# Reading a helical target surface, one mutant at a time

The target is an HTH araC/xylS-type domain-containing protein from Paenibacillus herberti; domains of this family typically bind DNA in bacterial transcription regulators. Every structure and every binding verdict here is a computed prediction, drawn from modelled interfaces and not from measurement.

Target sequence: METMLRVLSEMNINSTLYAKQFRSRAESGDTEEMWSYVLEVSTVICERIQYSNTPSEMEIGSKLLDYVNRNYTESDVSLKSLAAMIDMSVSSVSKTFKEVAGVNFYDYLSRLRMERAKELLRENSGDMEKIASTVGYENVYSFKRAFARYEGIKPGEYAQKWDGAG

The site is formed by two helical stretches of the target, roughly Thr3 to Met11 and Thr31 to Asn53. Its middle is greasy, with Met4, Val7, Trp35, Val38, Ile45 and Ile49, while Arg6, Glu10, Glu32 and Glu47 add charge. The binder is a 69-residue miniprotein that lays two helices across it.

Starting binder: MREDLREFLRYLRELGRELRREGHEDLMPEVAETALEVLYDFYRRGSFDVEEGKRYVRSAVEKQLRARQ

Modelled complex:
């Protein structure tokens, strides 16, 4: 019951009407009539899926995600640069990206950069400024703050943990 | 309507007949909720794999049947 109401409401389908009809049929105890109604609702949902998920919207979201995955080390990657690249508003890009990636843009970007930073720190612990620039930070202080927030320890402390171990 | 969506609806219709035929009509409300969750997940993700949807619904049915034994 709650699942049906939530799904219909989030898809902008008249959830109140369909919830009433479902309750009435469920209370009747007639499983055939209830199942027939579920098939009718499923058909309405399928029509909404077909209408809402155009190939161009899916293509744009996929392109945004692929671009970020390939270019996260460039310091100019931002919602603004993505918006300019595909001629959309910043708010539209932010929403589209979150729908495809499952998390907001800056959390996703930070994750990619920090996981790469961990690899670099395991391989070469010595030059924080170079590591910061390699993963896309313009200054080492911003990198150190982001890393500590992400990992809970400073990059130098992380590197000591893995010194010579690989 | 897209043929993959039409095929999923056909699968649900056939599943309902199967459950009734096997005497498992009391599972139909939970199976219905599972089917709606699959369709909503497709809507949210922006892609639909009809075979994945069928497997998910079938798995839920089989889990409920095992719980009866």
């Amino acid at each position: 019951m709650e699942t049906m109401l939530r799904v219909l409401s989030e898809m902008n389908i008249n959830s109140t009407l369909y919830a009433k009809q479902f309750r009435s049929r469920a209370e009747s105890g007639d499983t055939e009539e209830m199942w027939s109604y579920v098939l009718e609702v499923s058909t309405v949902i399928c029509e909404r899926i077909q209408y809402s998920n155009t190939p161009s919207e899916m293509e744009i979201g996929s392109k945004l995600l692929d671009y970020v995955n390939r270019n996260y080390t460039e310091s100019d990657v931002s919602l603004k640069s993505l918006a300019a690249m595909i001629d959309m508003s910043v708010s539209s890009v932010s929403k589209t990206f979150k729908e495809v990636a499952g998390v907001n843009f800056y959390d996703y970007l930070s994750r990619l950069r920090m996981e790469r930073a961990k690899e670099l720190l395991r391989e070469n612990s010595g030059d924080m400024e170079k590591i910061a620039s390699t993963v896309g930070y313009e200054n080492v202080y911003s990198f150190k703050r982001a890393f500590a927030r992400y990992e809970g320890i400073k990059p130098g402390e992380y590197a000591q943990k893995w010194d010579g171990a690989g | 309507m897209r043929e993959d969506l039409r095929e999923f609806l056909r699968y649900l219709r056939e599943l309902g007949r199967e459950l009734r035929r096997e005497g498992h009509e009391d599972l139909m409300p939970e199976v219905a909720e599972t089917a709606l969750e699959v369709l909503y997940d497709f809507y949210r993700r922006g892609s639909f794999d009809v075979e994945e949807g069928k497997r998910y619904v079938r798995s839920a049915v089989e889990k409920q049947l095992r719980a009866r034994q």

## 1. Mutant at Arg2 and Leu39

Q: Isoleucine replaces Arg2, whose backbone hydrogen-bonds to target Gln50, and glycine replaces Leu39, which sits in helix 2 against target Ser42, Ile45, Cys46 and Ile49. Does the pair help?

A: Predicted binding is greatly reduced, and the starting design remains the running best. The model gives no reliable placement for either new residue. Glycine has no side chain to fill a greasy pocket, which may contribute, but the two mutations are not separated.

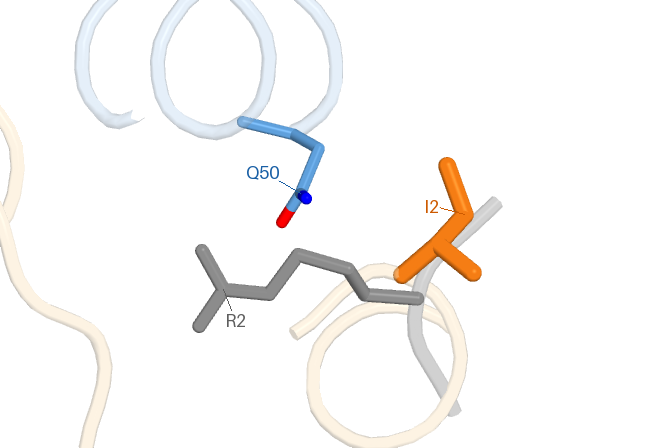
Close-up of isoleucine in place of Arg2, near target Gln50; the old side chain is gray, the new one orange and the target's residues blue. The close-ups each come from a single predicted structure, whose polar contacts are dashed; the text goes by what most predictions agree on, which may be fewer bonds.

## 2. Mutant at Met1, Leu9 and Leu39

Q: Threonine replaces Met1, which touches target Cys46; glutamine replaces Leu9, which lies on Ser42, Thr43 and Cys46; valine replaces Leu39. How does the trio fare?

A: It is a poorer predicted binder, so the running best stands. The new contacts cannot be read with confidence. All three mutations trim greasy surface, a plausible cause, though no single one can be blamed.

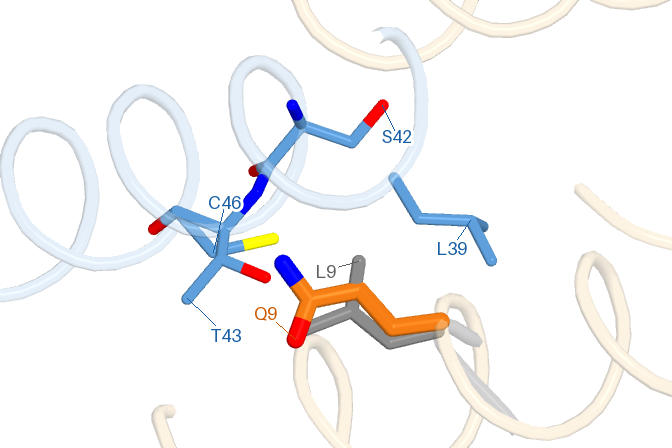
Close-up of glutamine in place of Leu9, laid onto the earlier design's pose, with target Leu39, Ser42, Thr43 and Cys46.

## 3. Mutant at Leu5

Q: Alanine replaces Leu5, a helix 1 residue resting on target Cys46. Does the smaller side chain matter?

A: Predicted binding is essentially unchanged, and the mutation is not carried forward. Alanine still reaches Cys46, and nearby Met1, Leu12 and Phe48 pick up contacts with Gln50, Leu39 and Ile49 of the target, which may offset the lost bulk.

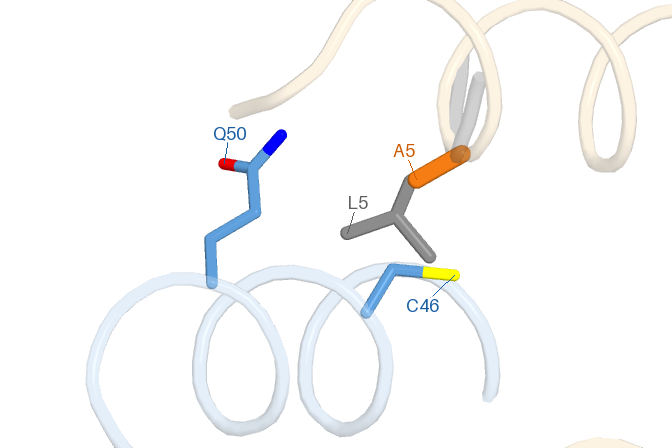
Close-up of alanine in place of Leu5, with the old binder laid onto the new pose, near target Cys46 and Gln50.

## 4. Mutant at Leu39

Q: Tryptophan, far larger, takes the place of Leu39 and is the only mutation. Can the pocket of Ser42, Ile45, Cys46 and Ile49 use the extra size?

A: The mutant underperforms in silico, and the running best keeps its leucine. The new side chain has no dependable modelled position; the likeliest reading is that it is too bulky for this spot.

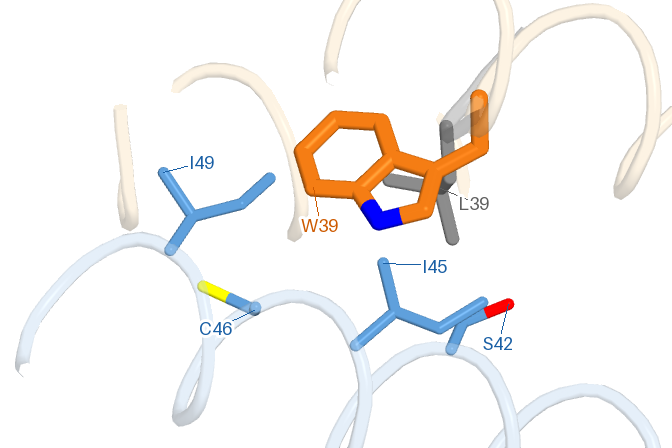
Close-up of tryptophan in place of Leu39, with target Ser42, Ile45, Cys46 and Ile49.

## 5. Mutant at Pro29, Leu39 and Tyr40

Q: Lysine replaces Pro29, which touches target Met34; glycine replaces Leu39; isoleucine replaces Tyr40, which contacts Val7, Glu10 and Met11 and hydrogen-bonds to Glu10. What follows?

A: Predicted affinity falls sharply, and nothing is kept. No new contact is modelled confidently. Two greasy or aromatic contacts shrink and isoleucine cannot hydrogen-bond to Glu10, but the shares of blame remain unknown.

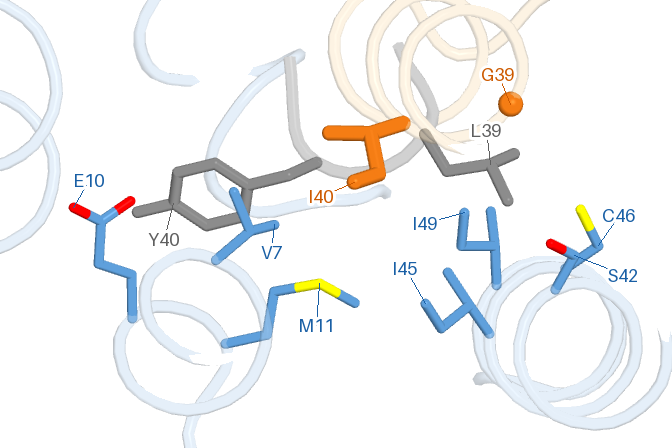
Close-up of isoleucine in place of Tyr40 and glycine in place of Leu39, with target Val7, Glu10, Met11, Ser42, Ile45, Cys46 and Ile49.

## 6. Mutant at Arg20

Q: Lysine replaces Arg20, at the far end of helix 1, where the arginine only grazes target Glu32. Does swapping one positive charge for another count?

A: The prediction hardly moves, and the running best is retained. Lysine does form a salt bridge with Glu32, but a charge pair at the rim may add little because water competes for it.

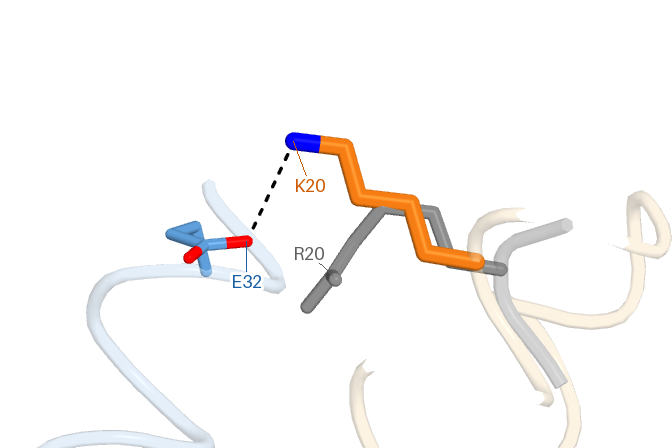
Close-up of lysine in place of Arg20, near target Glu32.

## 7. Mutant at Pro29

Q: Methionine replaces Pro29, which begins helix 2 beside target Met34. Is a longer, flexible side chain any different?

A: In predicted binding the two are level, so proline stays. Methionine touches the same Met34, and Arg20 now pairs with Glu32. With the local contact preserved, little change is unsurprising.

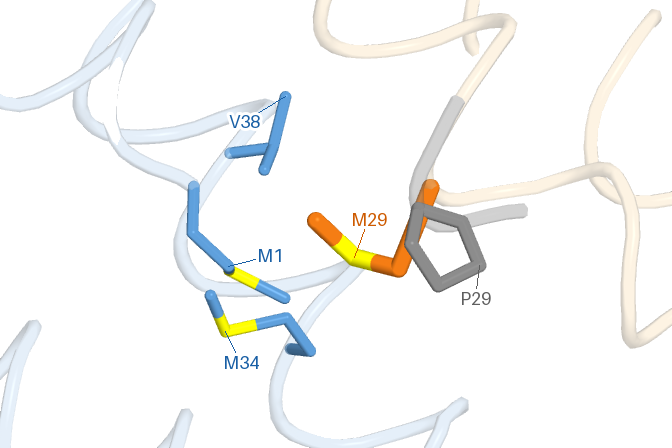
Close-up of methionine in place of Pro29, with target Met1, Met34 and Val38.

## 8. Mutant at Leu36

Q: Phenylalanine replaces Leu36, a helix 2 residue whose one listed contact is target Met4. What does an aromatic ring do here?

A: It outperforms the running best by a wide margin in silico, and phenylalanine is carried forward. The ring reaches Val38, Val41 and Ile45 as well as Met4, at the cost of Ala32's contact with Trp35. Greater greasy contact is the probable reason, and with a single mutation the credit is clear.

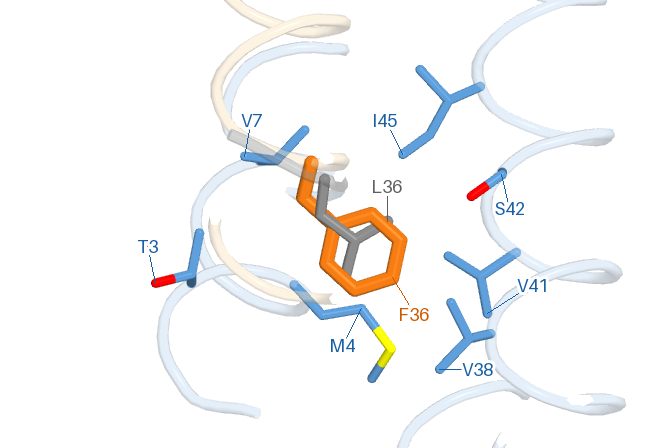
Close-up of phenylalanine in place of Leu36, with target Thr3, Met4, Val7, Val38, Val41, Ser42 and Ile45.

## 9. Mutant at Arg2, Leu5 and Phe36

Q: Serine replaces Arg2, beside Gln50; tyrosine replaces Leu5, on Cys46; isoleucine replaces Phe36, which fills the space among Met4, Val38, Val41 and Ile45. Is the new set tolerated?

A: No: it is a far poorer predicted binder, and the running best holds. The modelled placement is too uncertain to list contacts. Loss of the ring at position 36 is one candidate cause among three.

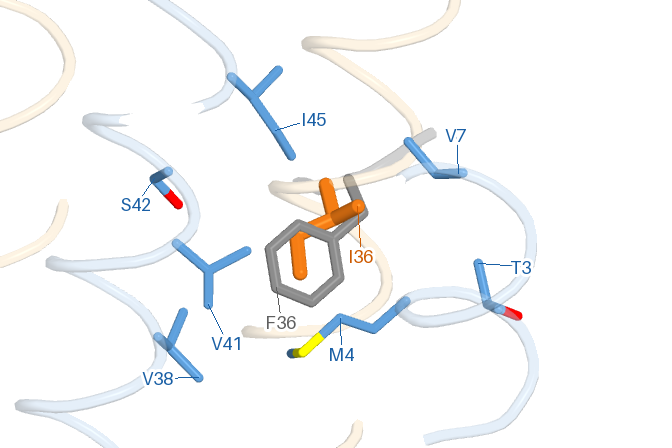
Close-up of isoleucine in place of Phe36, with target Thr3, Met4, Val7, Val38, Val41, Ser42 and Ile45.

## 10. Mutant at Phe8

Q: Tryptophan replaces Phe8, a helix 1 residue without a lasting target contact. Can a larger ring create one?

A: Predicted affinity neither rises nor falls appreciably, and phenylalanine stays. Tryptophan only brushes Cys46. Small gains by Ala32 and Glu33 accompany Leu39's loss of Ile49, so the changes may roughly cancel.

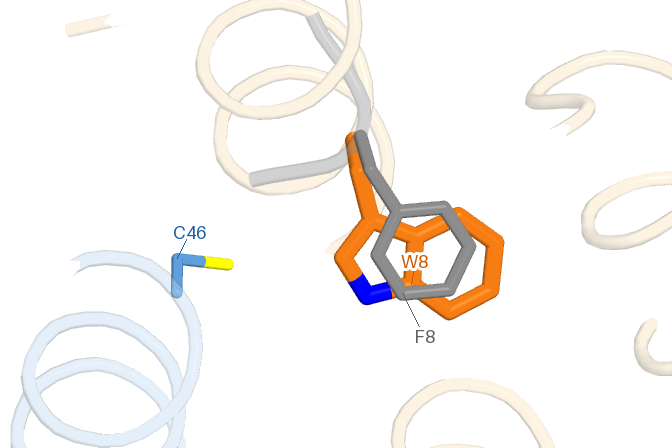
Close-up of tryptophan in place of Phe8, near target Cys46.

## 11. Mutant at Leu5, Arg20 and Glu33

Q: Methionine replaces both Leu5, on Cys46, and Arg20, which touches and salt-bridges Glu32; aspartate replaces Glu33, beside Thr3. Is this trio worth having?

A: Predicted binding is improved, and all three mutations enter the running best. Met5 now spans Cys46, Ile49 and Gln50, Met20 touches Thr31 and Glu32, and Asp33 keeps Thr3. Met5's wider greasy reach may help, but the gain belongs to the set.

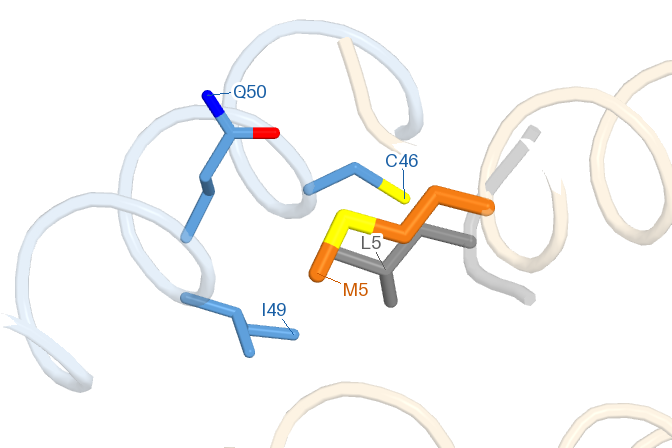
Close-up of methionine in place of Leu5, with target Cys46, Ile49 and Gln50.

## 12. Mutant at Met20, Glu25 and Leu39

Q: Leucine replaces Met20, on Thr31 and Glu32; arginine replaces Glu25, on Thr31; tyrosine replaces Leu39, now on Ser42, Ile45 and Ile49. Does the mix pay?

A: This mutant ranks as a poorer predicted binder and is dropped. Leu20 and Arg25 keep their neighbors, while Tyr39 gains a hydrogen bond to Ser42 but loses Ile49. That polar gain may not repay the greasy loss, though the mutations are not tested apart.

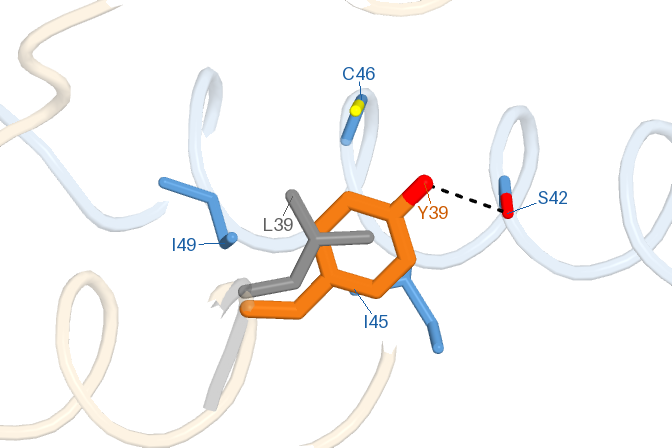
Close-up of tyrosine in place of Leu39, with the old binder laid onto the new pose, near target Ser42, Ile45, Cys46 and Ile49.

## 13. Mutant at Gly16, Glu37 and Tyr40

Q: Valine replaces Gly16, which just reaches Trp35, and Glu37, which touches Thr3 and salt-bridges target Arg6; isoleucine replaces Tyr40, on Val7, Glu10 and Met11. What is the verdict?

A: Predicted binding drops steeply, and the running best is unchanged. Ile40 keeps its three neighbors but not the hydrogen bond to Glu10, Val37 cannot pair with Arg6, and Leu12's backbone bond to Trp35 disappears. Lost polar pairing is a reasonable suspect.

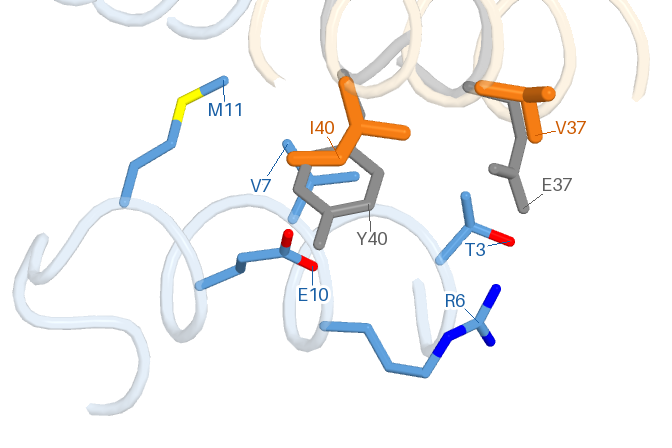
Close-up of isoleucine in place of Tyr40 and valine in place of Glu37, with target Thr3, Arg6, Val7, Glu10 and Met11.

## 14. Mutant at Met20, Tyr43 and Phe48

Q: Asparagine replaces Met20, on Thr31 and Glu32; leucine replaces Tyr43, on Met11, Arg48, Ile49 and Ser52; methionine replaces Phe48, on Ile49. Do these alternatives serve?

A: They underperform together in silico and are set aside. Asn20 hardly meets Thr31, Leu43 gives up Ser52, and Met48 makes only faint contact. Thinner contact at all three positions fits the result without singling one out.

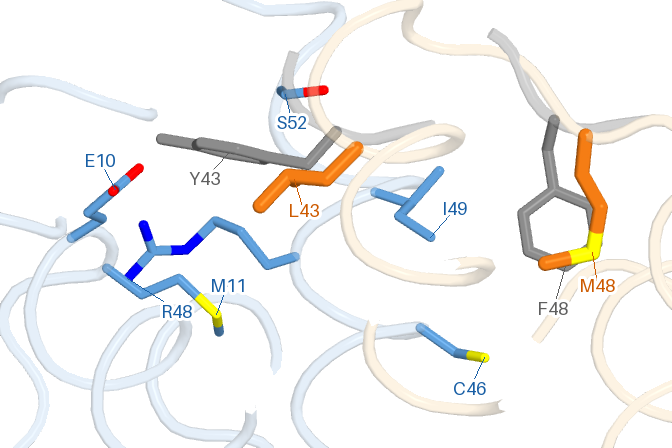
Close-up of leucine in place of Tyr43 and methionine in place of Phe48, with target Glu10, Met11, Cys46, Arg48, Ile49 and Ser52.

## 15. Mutant at Leu12 and Phe36

Q: Tyrosine replaces Leu12, whose backbone hydrogen-bonds to Trp35, and glutamine replaces Phe36 in its greasy pocket. Can new polar groups compensate?

A: Predicted affinity is much lower, and neither mutation is adopted. Tyr12 gains several contacts, including Trp35 and Val38, yet Gln36 keeps only Met4, with a hydrogen bond to its backbone. A polar side chain probably suits that greasy pocket badly, although Tyr12 may contribute.

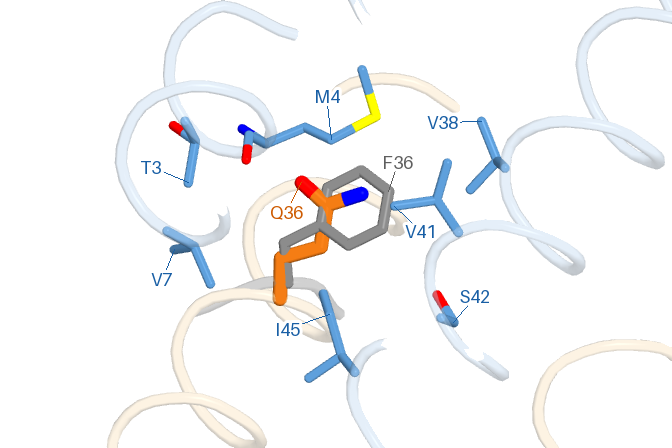
Close-up of glutamine in place of Phe36, with target Thr3, Met4, Val7, Val38, Val41, Ser42 and Ile45.

## 16. Mutant at Phe8

Q: Tryptophan again replaces Phe8, still without a steady target contact, now in the updated running best. Does the new background change the answer?

A: The two designs are about equal in predicted binding, so phenylalanine remains. Tryptophan again merely skims Cys46, which suggests position 8 lies at the interface's edge.

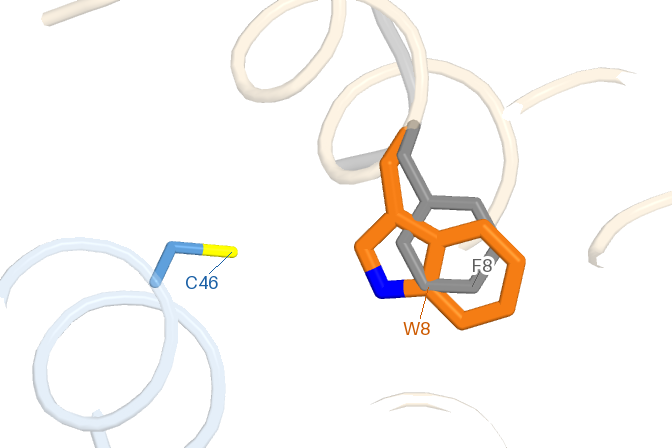
Close-up of tryptophan in place of Phe8 in the updated design, near target Cys46.

## 17. Mutant at Met28 and Tyr40

Q: Leucine replaces Met28, on Thr31 and Trp35, and alanine replaces Tyr40, with its contacts to Val7, Glu10 and Met11 and its hydrogen bond to Glu10. Can the binder spare so much?

A: The mutant is a better predicted binder and becomes the running best. Leu28 keeps Trp35 and Ala40 keeps only Val7, but binder Arg44 now salt-bridges Glu10, despite lying near the like charge of target Arg6. The smaller alanine may make room for that pairing; the two mutations share the credit.

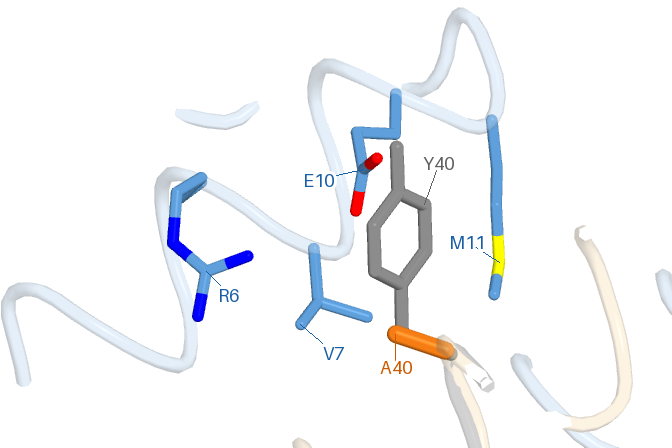
Close-up of alanine in place of Tyr40, with target Arg6, Val7, Glu10 and Met11.

## 18. Mutant at Ala32, Ala40 and Phe48

Q: Valine replaces Ala32, on Val38; arginine replaces Ala40, on Val7; tyrosine replaces Phe48, on Ile49. Is there space for more?

A: Predicted binding is severely reduced, and the running best survives intact. Val32 adds Trp35 and Tyr48 hydrogen-bonds to Gln50, but Arg40 sits near target Arg6, where like charges repel. That may hurt, though the contacts alone do not explain so large a fall.

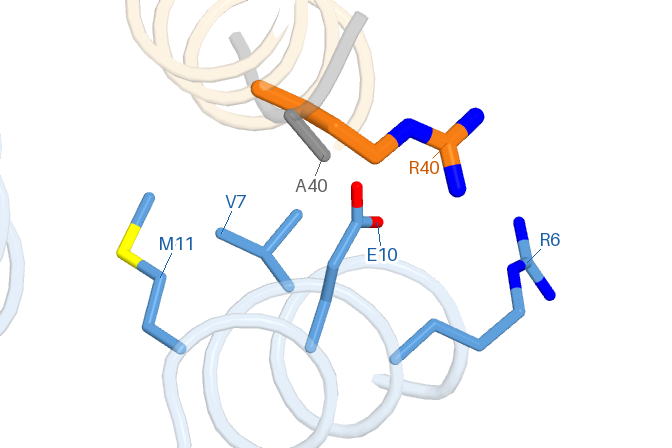
Close-up of arginine in place of Ala40, with target Arg6, Val7, Glu10 and Met11.

## 19. Mutant at Gly16, Ala40 and Gly46

Q: Phenylalanine replaces Gly16, near Trp35; arginine replaces Ala40; serine replaces Gly46, at the fringe by Asn53. How does this combination compare?

A: It is a poorer predicted binder, and the running best is kept. Arg40 salt-bridges Glu10 but again lies close to target Arg6, while Phe16 gains Val38 and Leu39 as Leu12's backbone bond to Trp35 vanishes. The losses may outweigh the gains.

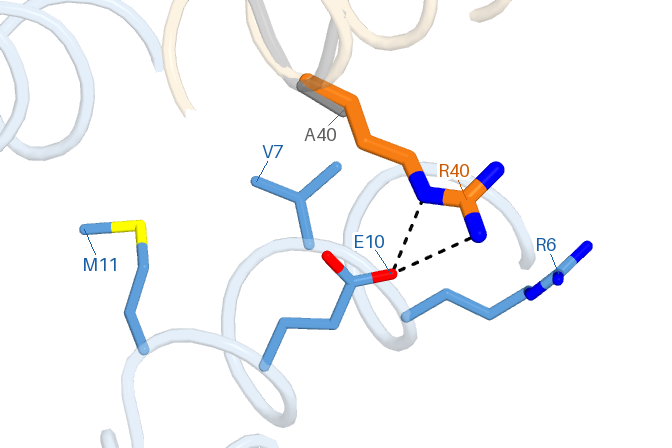
Close-up of arginine in place of Ala40 alongside the Gly16 and Gly46 mutations, with target Arg6, Val7, Glu10 and Met11.

## What this target wants from a binder

The overall best is the mutant from section 17, predicted to bind far better than the starting design. It carries Met5, Met20, Leu28, Asp33, Phe36 and Ala40.

Final binder: MREDMREFLRYLRELGRELMREGHEDLLPEVADTAFEVLADFYRRGSFDVEEGKRYVRSAVEKQLRARQ

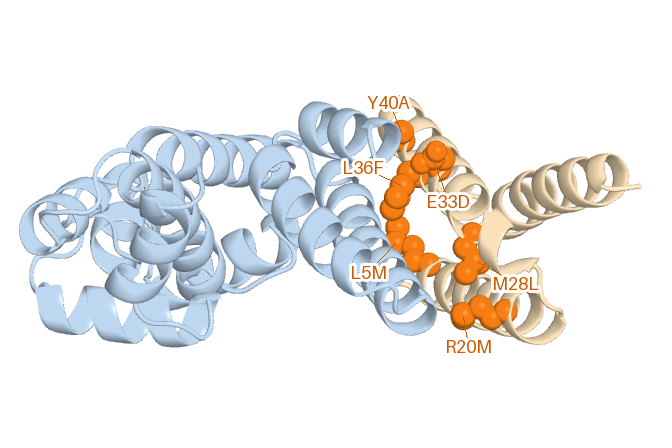
The whole final complex, target pale blue and binder pale orange, with side chains that differ from the start as orange spheres.

Q: What do the predictions favor?

A: Above all, an aromatic ring at position 36, set among Met4, Val38, Val41 and Ile45; phenylalanine's gain there is the one large effect tied to a single mutation. Position 39 favors leucine: tryptophan alone does worse, and glycine, valine and tyrosine appear only in losing sets. Methionine at 5 and 20 belongs to a winning set, as does leucine at 28 against Trp35, so their separate worth is unproven.

At the charged edge, the final model pairs Glu37 with target Arg6 and Arg44 with Glu10. Small alanine at 40 accompanies that second pairing, whereas isoleucine and arginine there occur only in losing combinations. It also seems prudent to keep Gly16, since both larger replacements coincide with loss of Leu12's backbone bond to Trp35. Positions 8 and 29 look forgiving of the single swaps tried. The things to avoid, on these predictions, are polar side chains in the greasy center and extra positive charge beside target Arg6.